Client: The target is monothiol glutaredoxin-S5 from Pentapetalae: MENLQKMISEKSVVIFSKNSCCMSHTIKTLFLDFGVNPTIYELDEINIGREIEQALAQLGCSPTVPVVFIGGQLVGGANQVMSLHLNRSLVPMLKRAGALWL

The starting nanobody is: QVQLVESGGGSVQPGESLRLSCQASGRSISLLTTAWYRQAPGKQRELVARIFDFGGIGYGDSAWGRFTISRDNTRNTVYLQMTSLNVEDTAVYYCNGQGRDEYDPSYVYFYWGRGTQVTVSS

In silico complex, binder last:
């Protein structure tokens, strides 16, 4: 849990993913279109990946990736990010997190 | 310390409605991002709805336009209005909260209620 807190607090947009997840690429592209470069952790490639998966499960995240945090707050998976985009809430959230300037 | 207490669960027939309440204490609900999750027997816990501290709302896949999340800052309470309930909605419903630390706002803490049972009998 402490490692998860450091990871989500140090960067404005954090995505937990696995190498085979095509939905992670889709939401990465969305953020890049806004000029936001998300920090992506591939849980199947990092030494503490299983520890992070266990911490994410305690937050109610299923083992399904991607899992997205903006400004340290859990947003959810790809569907929740896309829903926020479509209802015009994503850009305000990115601005509050300091990921966008204005 | 932040505490979340759910209420409003119970047994209903298919097609009926229920409203769940989550009462927060120890901090203003306006400073929390709050959510409803549910877990049916033998299934994984899933997001139902989330209302962010700034007011934005996100729904999980299971809500299907039948469920509405809202909050009342004067009562420090978050609600889940459920309509057109069916047997597949039978689960324990949990209130969840995310709040920033008062002294180091880079830290976000997570809180869980104990849950409230909703049963929809055929």
């Amino acid at each position: 849990m402490e490692n998860l807190q450091k990871m989500i607090s140090e960067k404005s947009v954090v995505i937990f993913s696995k190498n085979s997840c095509c939905m992670s690429h889709t939401i990465k592209t969305l953020f890049l279109d806004f000029g936001v470069n998300p920090t992506i952790y591939e849980l199947d490639e990092i030494n503490i990946g299983r520890e992070i998966e266990q911490a994410l499960a305690q937050l109610g995240c299923s083992p399904t990736v991607p899992v997205v945090f903006i400004g340290g707050q859990l947003v959810g998976g790809a569907n929740q990010v896309m829903s926020l985009h479509l209802n015009r809430s994503l850009v305000p959230m990115l601005k509050r997190a300091g990921a966008l300037w204005l | 310390q932040v505490q979340l207490v759910e209420s409003g669960g119970g047994s209903v027939q298919p097609g009926e409605s229920l409203r769940l309440s989550c009462q927060a204490s120890g901090r203003s609900i306006s400073l929390l991002t709050t959510a409803w999750y549910r877990q049916a027997p033998g299934k994984q816990r899933e997001l139902v709805a989330r209302i962010f501290d700034f007011g934005g709302i996100g729904y999980g896949d299971s809500a299907w336009g039948r469920f509405t999340i809202s909050r009342d800052n004067t009562r420090n309470t978050v609600y889940l209005q459920m309509t057109s309930l069916n047997v597949e909605d039978t689960a324990v419903y949990y209130c969840n909260g995310q709040g920033r630390d008062e002294y180091d706002p880079s830290y976000v803490y997570f809180y869980w209620g104990r849950g409230t049972q909703v049963t929809v009998s055929s």

Consultant: All structures and binding effects discussed here are computed predictions, not measurements.

Client: Numbering each chain sequentially, the first variant has G56→Y in the binder's CDR2 and V108→A in CDR3. Is it stronger or weaker than the start?

Consultant: Stronger, by prediction, so it becomes the incumbent. G56 only grazes target S89, whereas Y56 lies against target L84 and N87. A108 still meets target G72, while its backbone hydrogen bond moves from target Q5 to S9. The added aromatic surface plausibly helps, but neither replacement is tested alone.

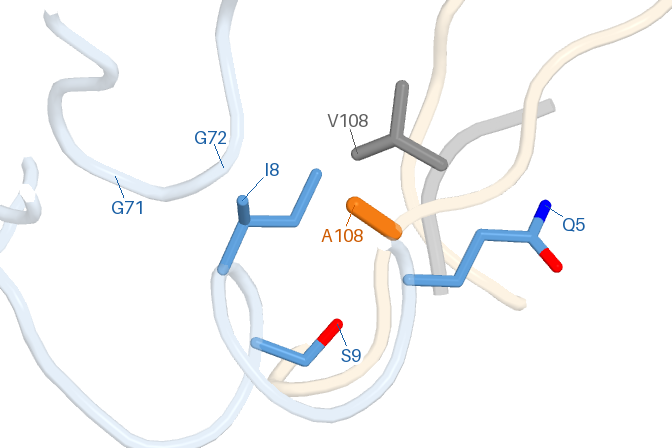
V108→A near target Q5, S9 and G72, with the old side chain gray, the new one orange and target residues blue. Dashes in these pictures mark polar contacts in a single prediction; the text follows the consensus of the predictions, so the two can differ.

Client: Does binding drop after S106→I and Y107→M in CDR3?

Consultant: No, it is predicted to stay about level, and the incumbent stays. I106 makes fuller contact with target S9 than serine does, but M107 only brushes target Q5 and S9, where the tyrosine rests. The effects may cancel.

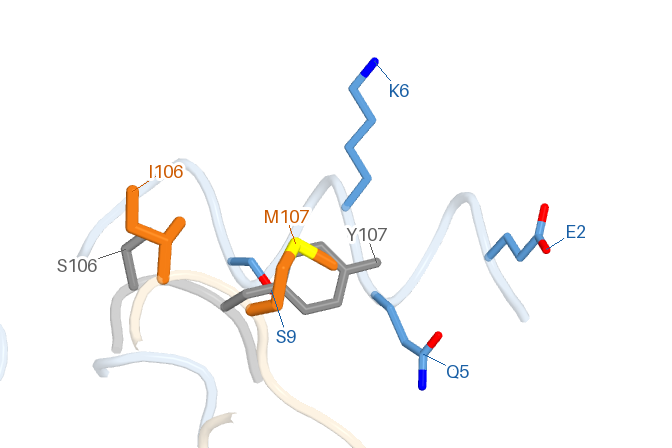
S106→I and Y107→M beside target Q5, K6 and S9.

Client: Would F54→W in CDR2 be a step backward?

Consultant: Yes, modelled binding worsens. F54 sits against target S89 and M93; tryptophan keeps M93 but trades S89 for R96. The larger ring may fit this patch less well.

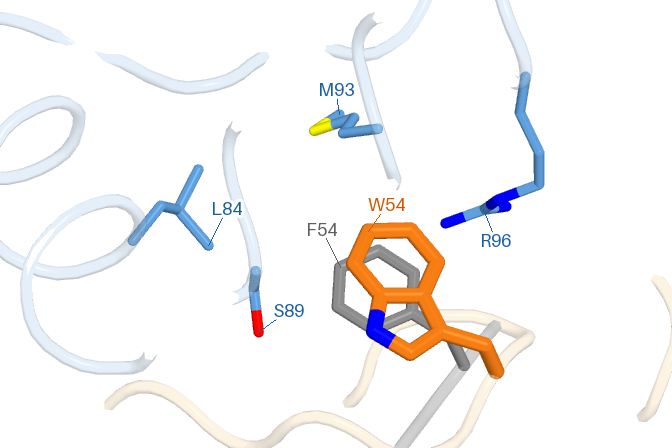
F54→W among target L84, S89, M93 and R96.

Client: Does Q98→N in CDR3 make a stronger or a weaker binder?

Consultant: A stronger one in the prediction, and N98 carries forward. Both amides hydrogen-bond to the target backbone at G72 and L74, though the shorter one gives up packing against target Q73 here. Binder F52 gains contact with target M93 and binder F110 gains a backbone hydrogen bond to target Q5, while binder R50 loses its bonds to the target backbone. The shorter reach may let nearby residues settle better.

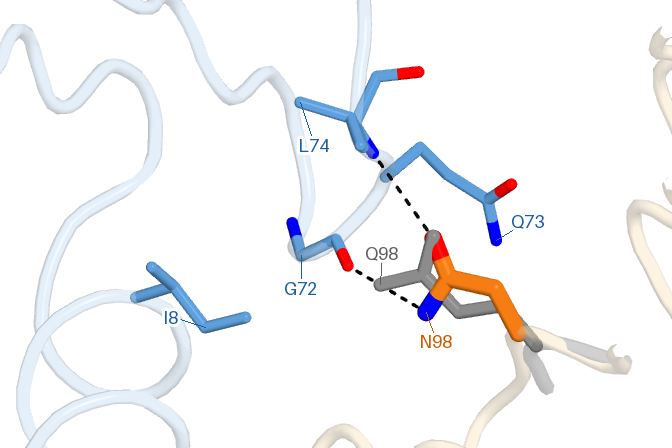
Q98→N alongside target G72, Q73 and L74.

Client: Does binding go down with Y109→D and F110→Y in CDR3?

Consultant: Yes, predicted binding falls sharply. In the incumbent, both rings touch target Q5, and F110 also meets target I8 and L59. The variant has no reliable docking, so its contacts are unknown. Adding a charge and a hydroxyl near a hydrophobic patch could be costly.

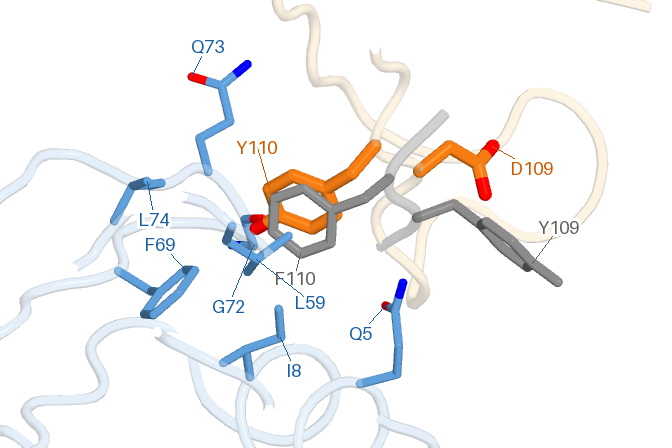
Y109→D and F110→Y near target Q5, I8 and L59.

Client: Would R50→I in CDR2 with R100→Y in CDR3 set the binder back?

Consultant: Yes, computed binding is far worse. In the incumbent, R50 leans on target L74 and R100 hydrogen-bonds to the backbone of target G71. The variant cannot be placed with confidence, so contacts cannot show which lost arginine matters.

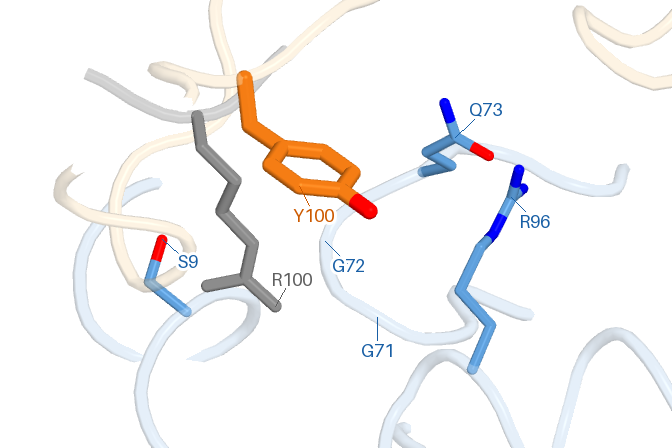
R100→Y near target G71, G72 and Q73.

Client: Is the variant with D53→S in CDR2 and F110→M stronger or weaker than the incumbent?

Consultant: Much weaker, by prediction, and its binding position is uncertain. It removes the acid that forms a salt bridge with target R96, along with the ring covering target Q5, I8 and L59. Either loss could contribute.

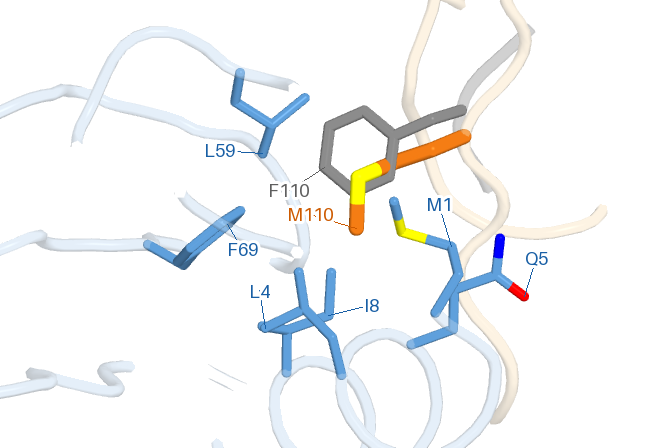
F110→M near target M1, Q5, I8 and L59.

Client: After F52→S in CDR2 and S106→T in CDR3, does binding fall?

Consultant: Yes, steeply in the model. F52 rests on target M93, while serine finds no lasting partner. T106 skims target S9 just as S106 does. Binder Y56 also loses target N87, and new contacts elsewhere do not compensate. The missing ring is the likelier cause, though it is not isolated.

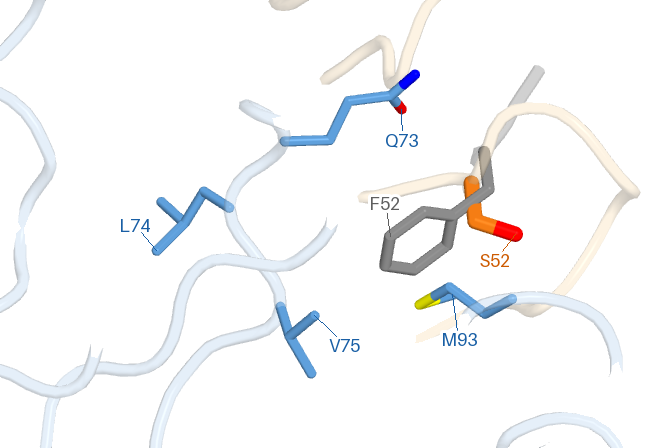
F52→S facing target L74, V75 and M93.

Client: Would G58→D in CDR2 with R100→W in CDR3 be a step backward?

Consultant: No, a predicted step forward, and both join the incumbent. W100 keeps the hydrogen bond to the backbone of target G71 and adds packing against target Q73, as an indole offers both a donor and a broad face. D58 just reaches target Q80, where glycine makes no stable contact. Binder R50 also regains its bonds to the target backbone at L74 and V75. The credit belongs to the pair.

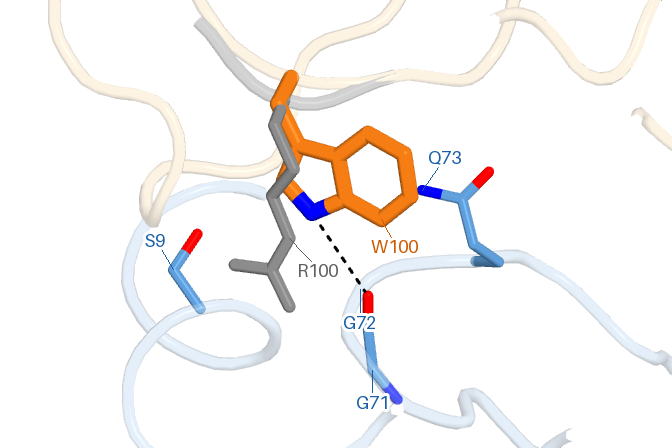
R100→W beside target G71, G72 and Q73.

Client: Which describes G99→L in CDR3, stronger or weaker?

Consultant: Weaker, as modelled. The backbone of G99 hydrogen-bonds to target Q73, whereas leucine only grazes that residue. Binder Y107 also loses target Q5 and K6, suggesting that a bulky side chain here shifts the loop.

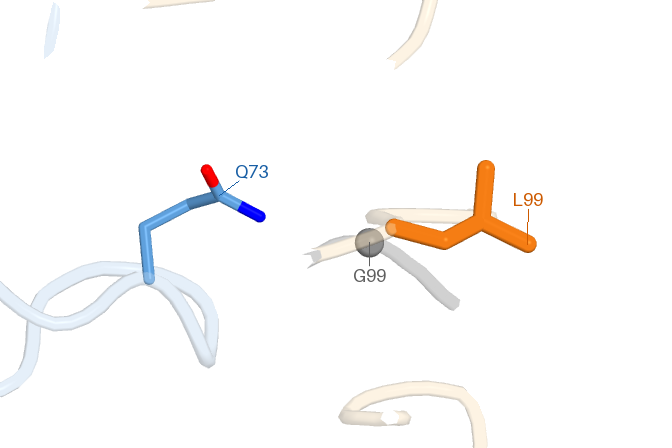
G99→L next to target Q73.

Client: Does binding decline with F54→Y and F110→Y together?

Consultant: Yes, a large decline is predicted, with no dependable bound arrangement. In the incumbent, F54 contacts target L84, S89 and M93, and F110 contacts target M1, Q5, I8 and L59. Both patches are largely nonpolar and may accommodate a hydroxyl poorly.

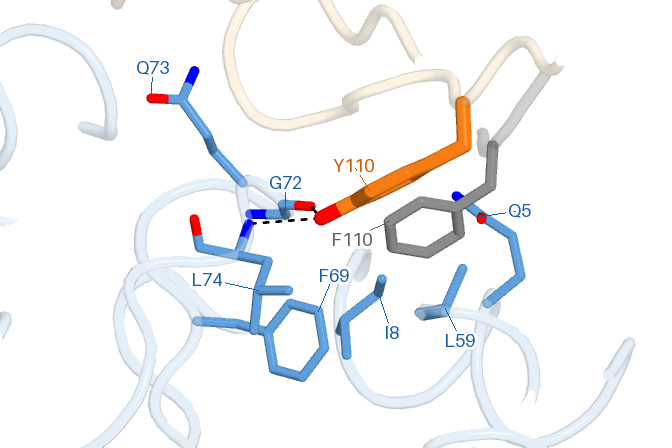
F110→Y near target Q5, I8, L59 and F69.

Client: Would F52→I and Y56→R in CDR2 lose ground?

Consultant: Yes, expected binding is far worse. Position 52 shifts from target L84 and M93 to V75 and Q80. Position 56 leaves target L84 and N87 to hydrogen-bond with S83. Binder R50 and G99 lose their hydrogen bonds too, so the new contacts seem a poor substitute for the aromatic arrangement.

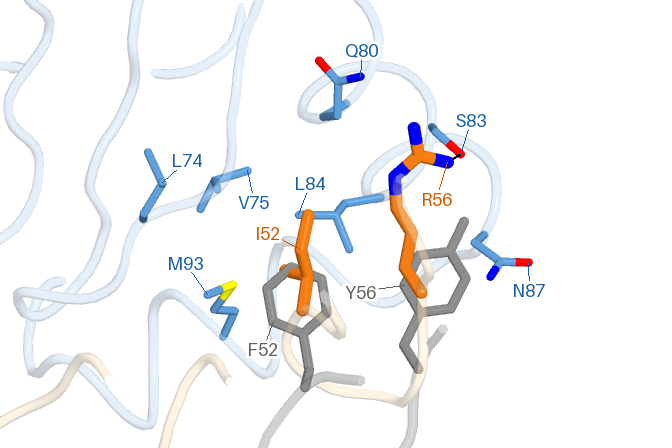
F52→I and Y56→R among target V75, Q80, S83, L84, N87 and M93.

Client: Is R50→S alone stronger or weaker than the incumbent?

Consultant: Far weaker, by prediction. Arginine reaches the target backbone at L74 and V75, while serine, apparently too short, holds no steady contact. Binder G99 and W100 also lose their hydrogen bonds, suggesting that R50 in CDR2 helps seat CDR3 as well.

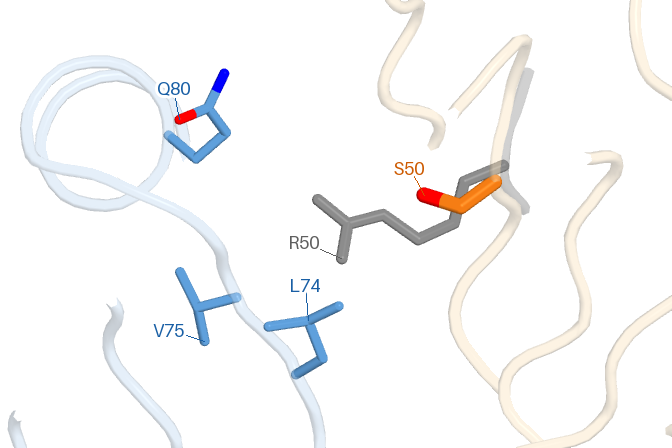
R50→S opposite target L74, V75 and Q80.

Client: Does binding go down after D53→Y?

Consultant: No, computed binding stays about level, and the incumbent keeps D53. Tyrosine exchanges the salt bridge with target R96 for packing against target Q73 and R96. The charge therefore appears dispensable when other contacts take its place.

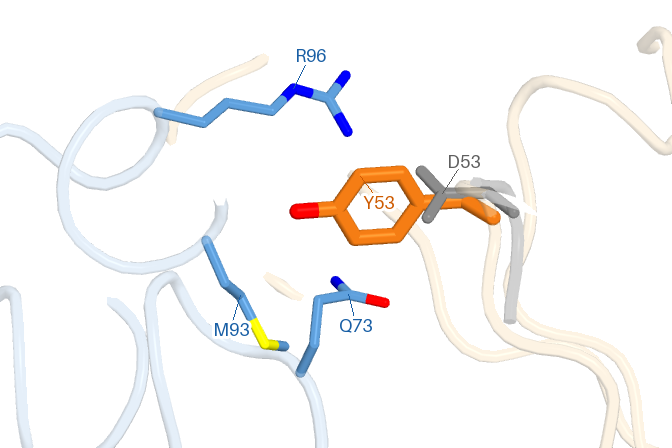
D53→Y near target Q73, M93 and R96.

Client: Would L32→Y in CDR1 with D53→S be a setback?

Consultant: Yes, a large predicted one, leaving no trustworthy pose. L32 has no consistent target contact in the incumbent, while D53 pairs with target R96. Serine offers neither aspartate's charge nor tyrosine's surface, but Y32 might also disturb the binder's loops.

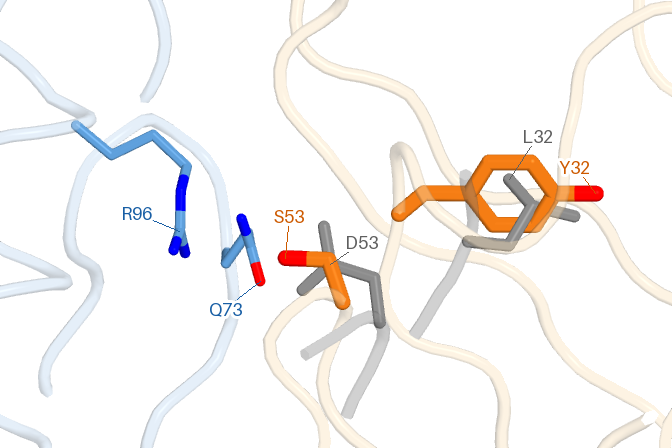
L32→Y and D53→S with target Q73 and R96.

Client: Do D58→H and F110→R make a stronger or a weaker binder?

Consultant: A much weaker one is predicted, and its placement is unresolved. D58 has only a glancing contact with target Q80, whereas F110 nestles against target M1, I8 and L59. A positive charge in that greasy patch is the more plausible culprit, although H58 cannot be excluded.

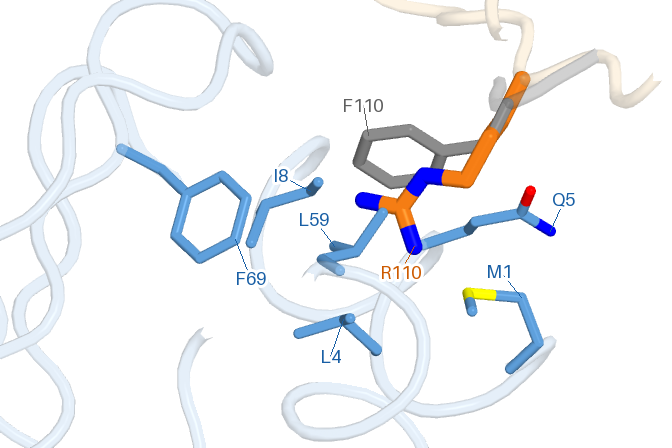
F110→R near target M1, I8 and L59, with the variant laid onto the earlier design's pose.

Client: Which design is best overall?

Consultant: The incumbent carrying G56→Y, G58→D, Q98→N, R100→W and V108→A. It is predicted to bind far better than the start, with a confidently modelled interface. Its sequence is: QVQLVESGGGSVQPGESLRLSCQASGRSISLLTTAWYRQAPGKQRELVARIFDFGYIDYGDSAWGRFTISRDNTRNTVYLQMTSLNVEDTAVYYCNGNGWDEYDPSYAYFYWGRGTQVTVSS

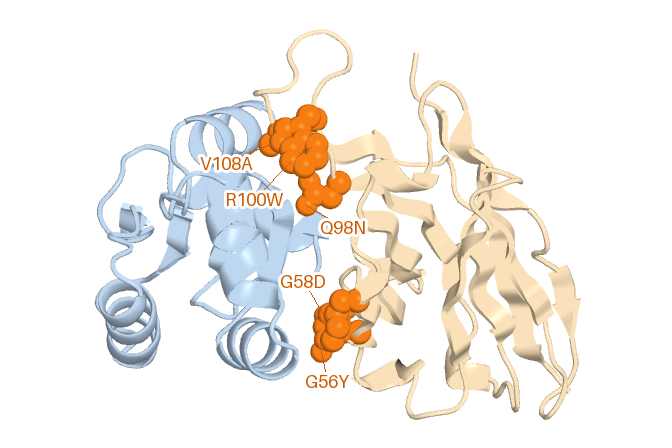
The whole final complex, with the target pale blue, the binder pale orange and side chains that differ from the start as orange spheres.

Client: What does this target want from a binder?

Consultant: The predictions favor hydrogen bonds to the target's G71 to V75 stretch, flanked by aromatic packing. On the binder, that means a long donor at R50, a short amide at N98, glycine at 99, and a donor at 100, where tryptophan also packs. Framework Y37 adds a bond to the backbone of target L59.

In CDR2, the favored rings are F52, F54 and Y56, covering target L84, N87, S89 and M93. Position 53 can meet target R96 with either aspartate or tyrosine. In CDR3, Y107, a small A108, Y109 and F110 line the target's first helix, with F110 also reaching target L59.

The single replacements argue against serine at 50, tryptophan at 54 and leucine at 99. Every variant that replaces F52 or F110, or puts serine at 53, is predicted to bind far worse. Each of those carries a second replacement, so the blame is less certain, but the predictions favor avoiding serine at 53 and keeping both phenylalanines.